A binder for the RNA-binding S4 domain-containing protein of Terrabacteria group bacterium ANGP1 faced a mixed chemical problem. The site set long, positively charged arginines beside nonpolar leucines and a valine, on helices and loops. Any partner had to cover greasy surface while compensating the polar groups it took away from water.

Target sequence: MRLDKFLQLSRLVRRRTLANRLCQAGRVTLNGRPADPAAAVHPGDIVAVSLVTRRLRARVRSIPTGRAGQEDCVDVLEDRAPE

Starting binder, a helical miniprotein of 83 residues: SESELERLIRRAYSAFLMHLVILSEVIETEPKEKVREVAAFYLSKVREAIEAMERLGADEKKIRKAKRMYRDLKAEAREAISQ

In silico complex, binder last:
């Protein structure tokens, strides 16, 4: 599954357009490396998102199968405000 | 080593992405009154960065993509304000 779609469906980012833009801006890492919006996501991957107001890190548990968001597809490892 | 022109283009593209992401995140997380307050500023910064990229001779495919992203962001801001 594409990284930008995964970010939306996992509820890490609400809108897919924001997820896509974050990837293009180098604000998303997949296993510690900046990743393109189209990068493939697999169970066990570590996704990090650098928002203006939040720092998120999550481990991928499963790949979502529907159009509805699935918050249980990730284990949130870090969710903090930047200091 | 990167030339001065390549460096200037990279800086313009970084400014484009930065302002694009900031407004995109404001649209997602802030009330419409905040979007109304700041949208014109960030949209002008995005447009200014694209114009700088054009003036510096950046890749035409990258410029067309950036212009498409600008148009999409502008429409999203208008929708968020009208909600």

All structures and effects on binding were computed, and none was measured. Each trial placed one or more mutations on the best binder so far, called the template, and was compared with it.

## Trial 1: Position 26

The first mutation was valine 26 to isoleucine, at a position in the binder's first helix with no steady target contact. After this change, the binder was predicted to bind about as before. Ile26 also stayed clear of the target, although binder Glu28 gained packing against target Arg15. The template was unchanged.

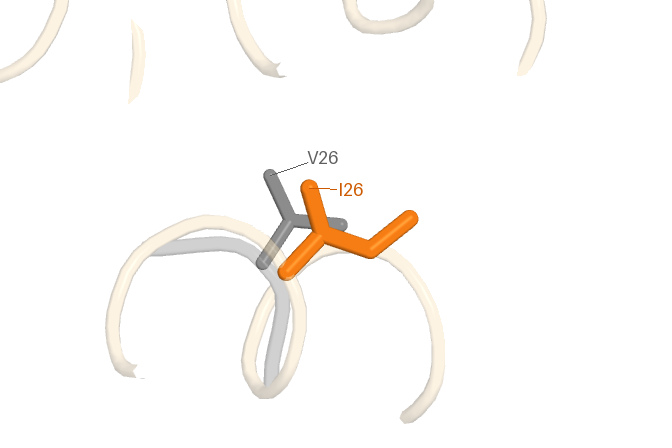
Valine 26 to isoleucine, with the old side chain gray and the new one orange; target residues, blue in these close-ups, were too distant to draw. Only one of the repeated predictions is pictured each time, with dashes for its possible hydrogen bonds; the text goes by what most predictions agree on, which may be fewer bonds.

## Trial 2: Positions 17, 21 and 25

Three first-helix mutations came together: leucine 17 to methionine, valine 21 to isoleucine and glutamate 25 to valine. Leu17 had packed on target Gln24 and Ala25, and Val21 on target Arg21. Glu25 had lain against target Leu51 and Val52, hydrogen bonding to Thr53 and the Val52 and Thr53 backbone.

The variant was predicted to associate less readily than the template and was dropped. It had no reliable placement on the target. Valine could not supply glutamate's hydrogen bonds, but any of the three might have contributed.

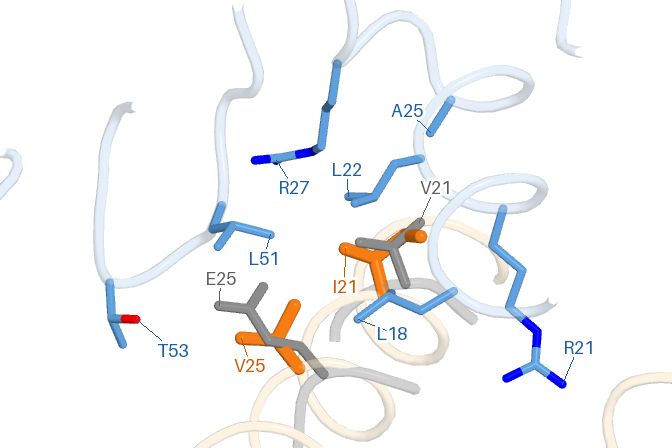
Glutamate 25 to valine and valine 21 to isoleucine, with target Leu18, Arg21, Leu51 and Thr53.

## Trial 3: Position 28

Glutamate 28 to aspartate shortened a first-helix acid. Glu28 had formed a salt bridge with target Arg14 and packed on Arg14 and Leu18. It had also hydrogen bonded to the backbone of Arg14 and Arg15, while its own backbone bonded to Arg14.

What this did to predicted binding was strengthen it, and the variant became the template. Asp28 gave up the bonds to the target's backbone but formed salt bridges with both Arg14 and Arg15, packing on Arg15 and Leu18. The shorter chain probably placed its charge where both arginines could share it.

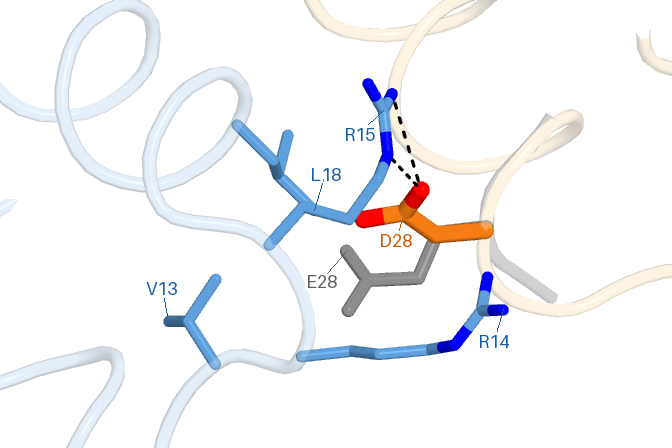
Glutamate 28 to aspartate, with target Arg14, Arg15 and Leu18.

## Trial 4: Positions 17, 20 and 73

The mutations were leucine 17 to valine, leucine 20 to isoleucine and, in the third helix, leucine 73 to phenylalanine. Leu17 had rested on target Gln24 and Ala25, while Leu20 packed on target Arg21 and Leu73 grazed it.

After these changes, the binder was expected to bind far more loosely, and they were discarded. No dependable complex emerged. All three residues stayed nonpolar, which suggested a problem of shape.

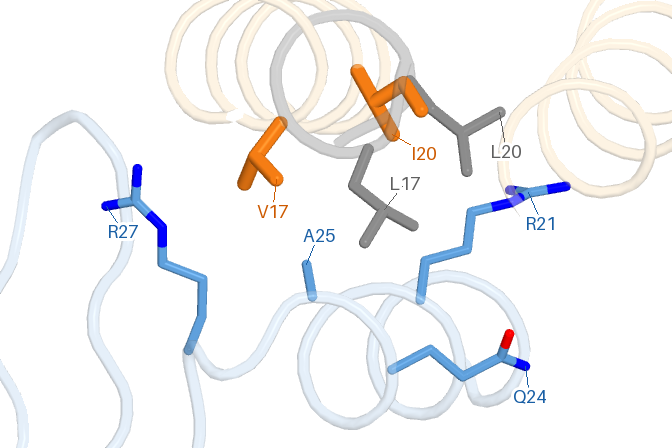
Leucine 17 to valine and leucine 20 to isoleucine, with target Arg21, Gln24 and Ala25.

## Trial 5: Positions 21 and 28

Valine 21 to isoleucine accompanied aspartate 28 to leucine. Val21 had packed on target Arg21 and Leu22, and Asp28 had paired with target Arg14 and Arg15.

This variant was expected to associate much less readily than the template, which stayed. Its position on the target was uncertain. Losing the charge beside two arginines was a plausible cause, though not separable from the added bulk at 21.

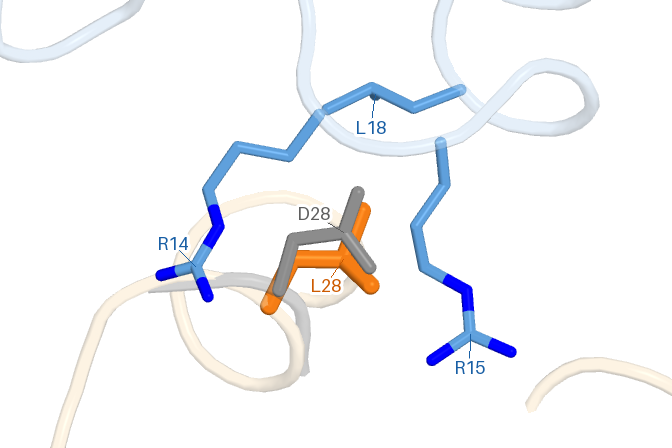
Aspartate 28 to leucine, with target Arg14, Arg15 and Leu18.

## Trial 6: Position 20

Leucine 20 to isoleucine, now alone, reshaped a side chain that lay on target Arg21. The mutation left predicted binding about as it was and was not adopted. Ile20 packed on the same arginine, so either isomer apparently served. This pointed to position 17, position 73 or the combination as the trouble in trial 4.

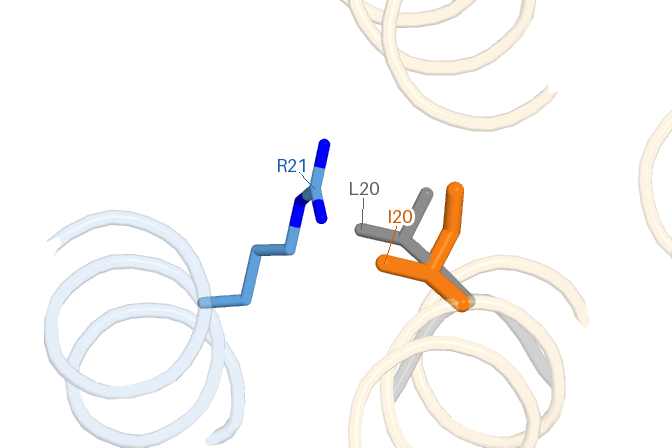
Leucine 20 to isoleucine, with target Arg21.

## Trial 7: Positions 21, 25 and 76

This trial combined valine 21 to phenylalanine, glutamate 25 to valine and glutamate 76 to tyrosine. Val21 had touched target Arg21 and Leu22, and Glu25 had met target Leu18 and the Leu51 to Thr53 loop. Glu76, in the third helix, had formed salt bridges with target Arg15 and Arg21.

Afterwards the binder was predicted to bind far more loosely, and the template stood. No convincing arrangement was found. Removing two acids while introducing two rings could have upset both charge pairing and fit.

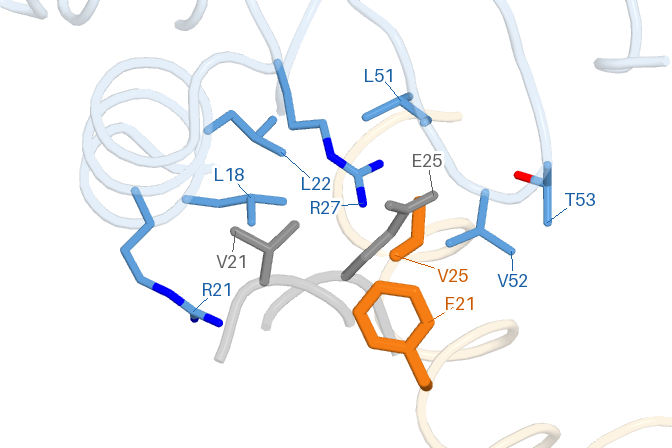
Glutamate 25 to valine and valine 21 to phenylalanine, with target Arg21, Leu22, Leu51, Val52 and Thr53.

## Trial 8: Position 14

Serine 14 to alanine removed a first-helix hydroxyl that had no lasting target contact. The variant was predicted to associate about as readily as the template and was not kept. Ala14 likewise touched nothing steadily, and alanine's preference for helices brought no evident benefit.

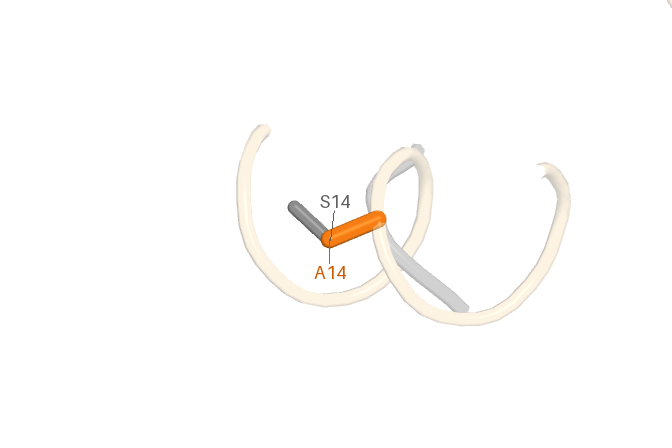
Serine 14 to alanine, with no target residue near enough to draw.

## Trial 9: Position 27

Isoleucine 27 to glutamine put a polar amide where the binder's first helix had only brushed target Arg14 and Arg15. Its effect on computed binding was to weaken it greatly, so Ile27 stayed. The variant could not be placed with confidence. Such light contacts did not explain the loss; Ile27 may have supported the binder's own packing.

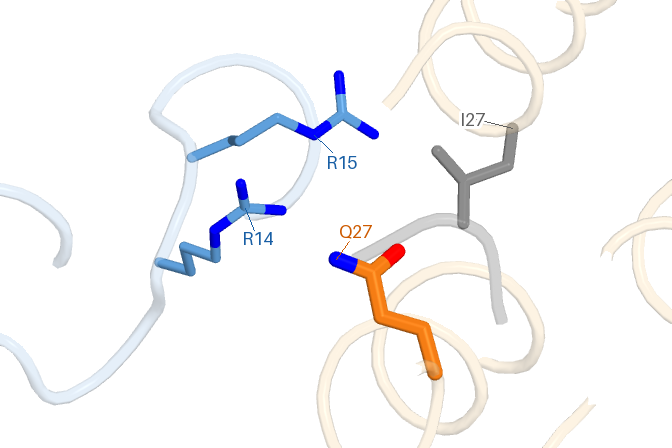
Isoleucine 27 to glutamine, overlaid on the template's pose, with target Arg14 and Arg15.

## Trial 10: Position 28

Aspartate 28 to asparagine replaced the carboxylate facing target Arg14 and Arg15 with a neutral amide. After this mutation, the binder was expected to bind far more loosely, and Asp28 was retained. No trustworthy complex was obtained. Because the two side chains are nearly the same size, the comparison suggested that the negative charge itself mattered.

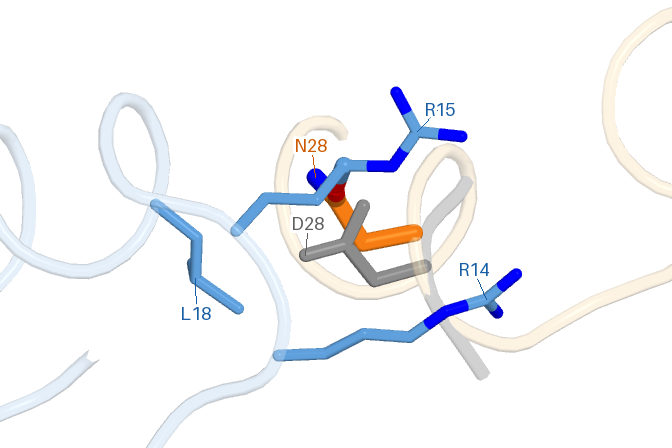
Aspartate 28 to asparagine, with target Arg14, Arg15 and Leu18.

## Trial 11: Position 25

Glutamate 25 to alanine trimmed a side chain that had packed on target Leu18, Leu51 and Val52 and hydrogen bonded to the backbone of Val52 and Thr53.

The variant was predicted to associate much less readily and was rejected. Ala25 merely grazed Leu18 and Val52, and binder Asp28 now lay against target Arg14 without their salt bridge. A methyl group was apparently too small for the packing and could accept no hydrogen bonds.

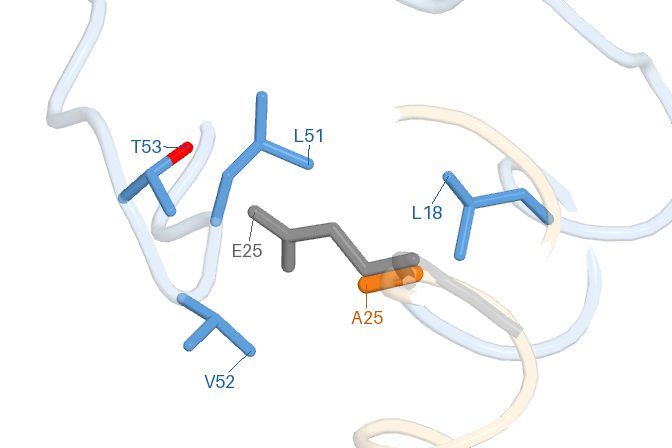
Glutamate 25 to alanine, with target Leu18, Leu51, Val52 and Thr53.

## Trial 12: Positions 20, 25 and 27

The mutations were leucine 20 to glutamate, glutamate 25 to phenylalanine and isoleucine 27 to glutamate. On the target, Leu20 had covered Arg21, Glu25 had gripped the Val52 loop, and Ile27 had lightly touched Arg14 and Arg15.

Together they weakened predicted binding sharply and were abandoned. The binding geometry was unresolved. New acids near arginines evidently did not make up for what was removed, though individual effects remained unknown.

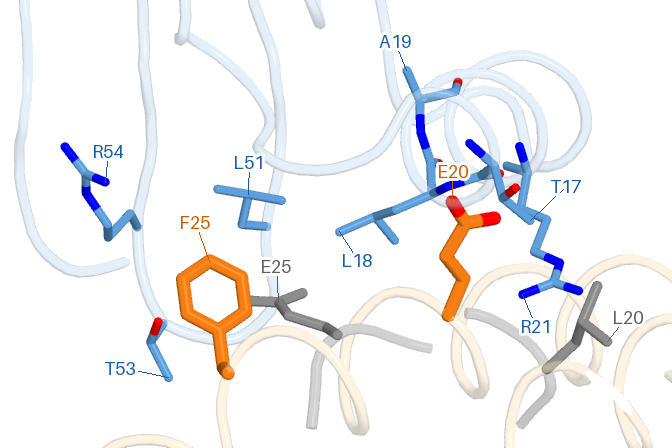
Glutamate 25 to phenylalanine and leucine 20 to glutamate, overlaid on the template's pose, with target Leu18, Arg21, Leu51 and Thr53.

## Trial 13: Position 25

Glutamate 25 to isoleucine put a branched hydrocarbon in place of the acid that had packed on target Leu18, Leu51 and Val52 and bonded to the loop backbone.

After this mutation, the binder was predicted to bind more loosely, so Glu25 remained. Ile25 kept all three packing partners but made no hydrogen bonds, and binder Val21 lost touch with target Leu22. The loss was milder than with alanine, suggesting that packing did part of glutamate's work and the carboxylate the rest.

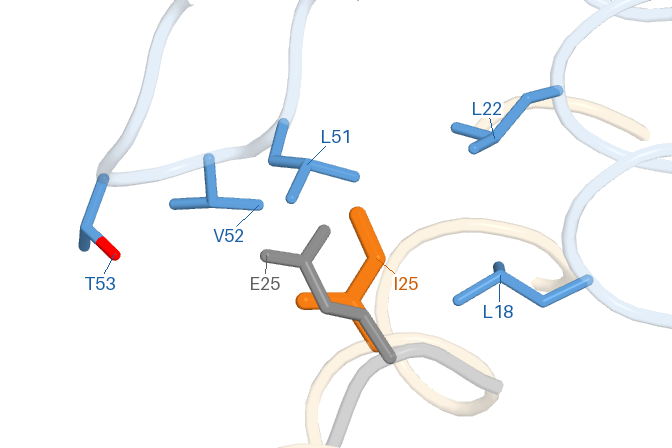
Glutamate 25 to isoleucine, with target Leu18, Leu22, Leu51, Val52 and Thr53.

## Trial 14: Position 22

Isoleucine 22 to methionine altered a first-helix residue that had packed on target Val52. The variant was expected to associate far less readily than the template and was set aside. It found no well-defined place on the target. Perhaps flexible methionine could not reproduce the firm surface of a branched side chain.

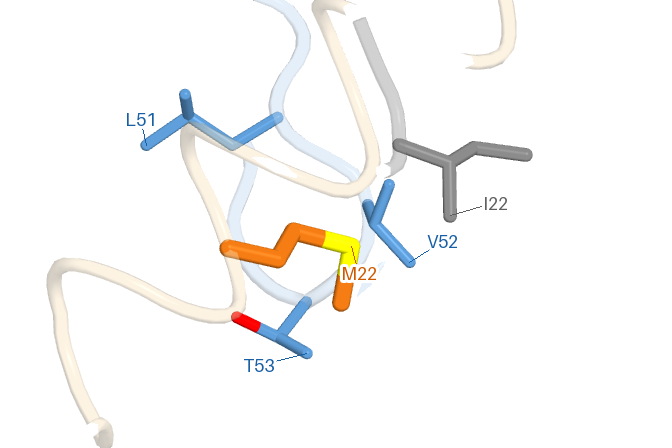
Isoleucine 22 to methionine, overlaid on the template's pose, with target Leu51, Val52 and Thr53.

## Trial 15: Positions 17 and 69

Leucine 17 to serine was paired with methionine 69 to tryptophan. Leu17 had packed on target Gln24 and Ala25, whereas Met69, in the third helix, had skimmed target Arg21 and Gln24.

What the pair did to predicted binding was weaken it severely, and neither was kept. Trp69 packed on Arg21 and Gln24, but Ser17 made only faint contact with Ala25. Lost nonpolar cover at 17 may have outweighed the new packing, or the large ring may itself have fitted poorly.

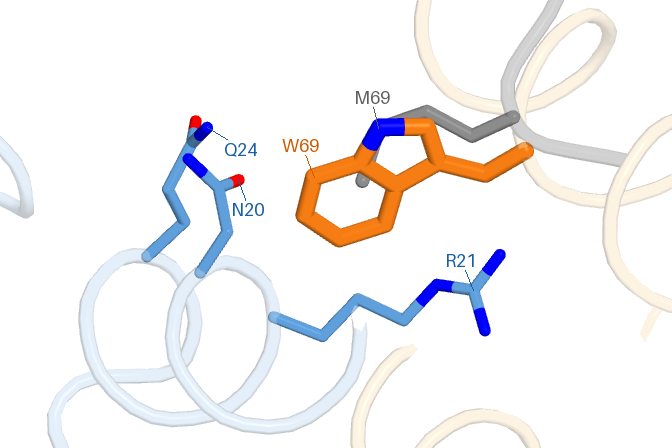
Methionine 69 to tryptophan, with target Asn20, Arg21 and Gln24.

## Trial 16: Position 28

Aspartate 28 to glycine deleted the side chain that had bridged target Arg14 and Arg15 and touched Leu18. Afterwards the binder was expected to bind far more loosely, and the template was retained. The model gave no credible complex. Glycine can loosen a helix, but like leucine and asparagine it also lacked the charge, the simplest shared explanation.

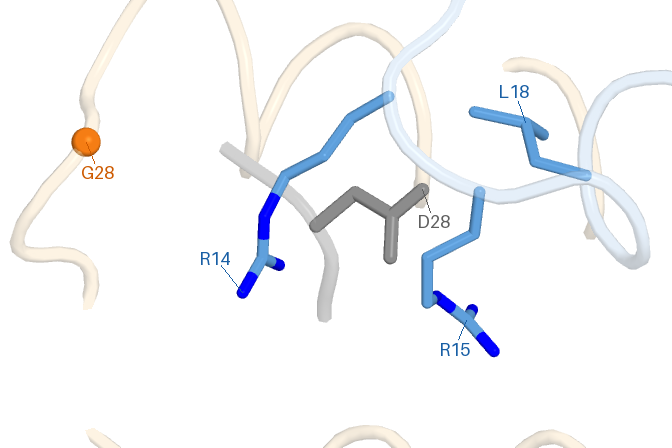
Aspartate 28 to glycine, overlaid on the template's pose, with target Arg14, Arg15 and Leu18.

## Trial 17: Positions 21, 27 and 69

Valine 21 to alanine came with isoleucine 27 to alanine and methionine 69 to phenylalanine. Val21 had packed on target Arg21 and Leu22. Ile27 had been marginally in contact with target Arg14 and Arg15, and Met69 with target Arg21 and Gln24.

The variant was predicted to associate much less readily and was dropped. Its placement was unreliable. The two alanines could have left gaps, but no single mutation could be blamed.

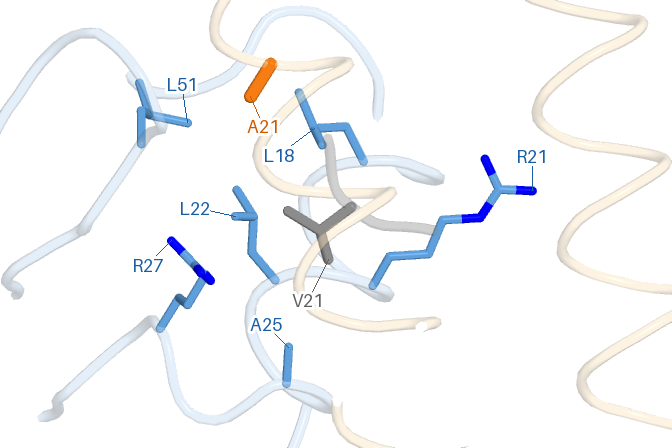
Valine 21 to alanine, overlaid on the template's pose, with target Leu18, Arg21 and Leu22.

## Trial 18: Positions 2, 13 and 18

The first helix received glutamate 2 to methionine, tyrosine 13 to arginine and methionine 18 to arginine. Glu2 had made no steady target contact, Tyr13 had grazed target Gln24, and Met18 had grazed target Arg27.

Their joint effect on predicted binding was to strengthen it, and all three entered the template. Met2 stayed clear, and the arginines kept the same light contacts. Elsewhere, binder Ser24 gained a hydrogen bond to target Arg15, while Glu25 lost its bond to the target Thr53 backbone. These contacts did not clearly explain the gain.

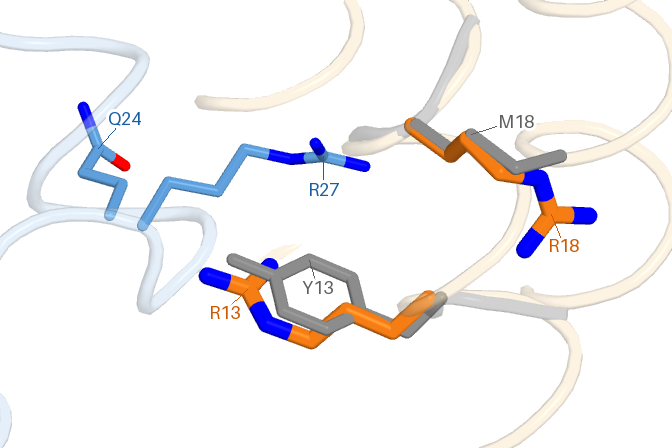
Methionine 18 to arginine and tyrosine 13 to arginine, with target Gln24 and Arg27.

## Trial 19: Positions 46 and 73

Valine 46 to glutamine, in the second helix, accompanied leucine 73 to valine. Val46 had no steady target contact, and Leu73 had only brushed target Arg21.

After these mutations, the binder was predicted to bind more tightly, and both were carried forward. Gln46 stayed off the interface, while Val73 packed on Arg21. Binder Ser24 lost its bond to target Arg15, and Glu25 its packing on target Leu18. The smaller valine may have let the third helix settle against Arg21, but a contribution from Gln46 could not be excluded.

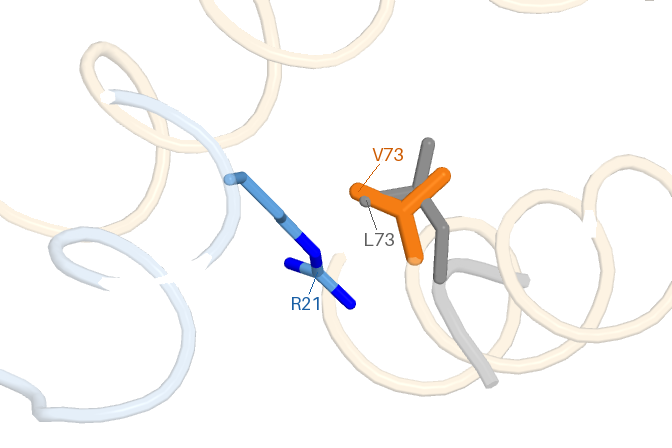
Leucine 73 to valine, with target Arg21.

## The resulting binder

The best design carried Met2, Arg13, Arg18, Asp28, Gln46 and Val73. It was predicted to bind far better than the start, with a confidently modelled interface.

Final sequence: SMSELERLIRRARSAFLRHLVILSEVIDTEPKEKVREVAAFYLSKQREAIEAMERLGADEKKIRKAKRMYRDVKAEAREAISQ

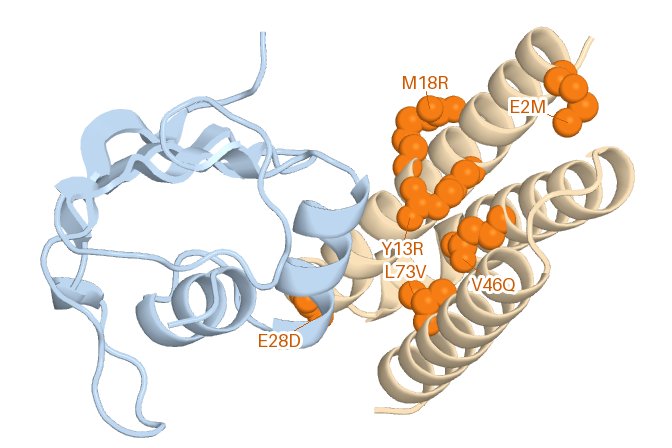
The final complex, with the target pale blue, the binder pale orange and the side chains that differ from the start as orange spheres.

The predictions favored two acids on the binder's first helix. Position 28 did best with a short carboxylate beside target Arg14 and Arg15, ending with a salt bridge to Arg15 and a bond from its backbone to Arg14. Position 25 favored glutamate, able both to pack on target Leu51 and Val52 and to hydrogen bond to the Val52 backbone.

Around them, the preferred design used aliphatic side chains: Leu17 on target Gln24 and Ala25, Val21 on target Arg21 and Leu22, and Ile22 on target Val52. Target Arg21 was further enclosed by binder Leu20, where isoleucine also served, by Val73 and by a hydrogen bond from Ser24. Binder Glu76 paired with target Arg15 and Arg21, and binder Lys65 hydrogen bonded to target Gln24. Several of these positions were never varied alone, so their preferences were less certain.

The predictions disfavored neutral residues at 28, nonpolar replacements at 25, methionine at 22 and glutamine at 27. Aromatic rings introduced at the interface always accompanied weaker predicted binding, though never in isolation. Overall, the models favored precisely placed carboxylates, supported by compact nonpolar packing.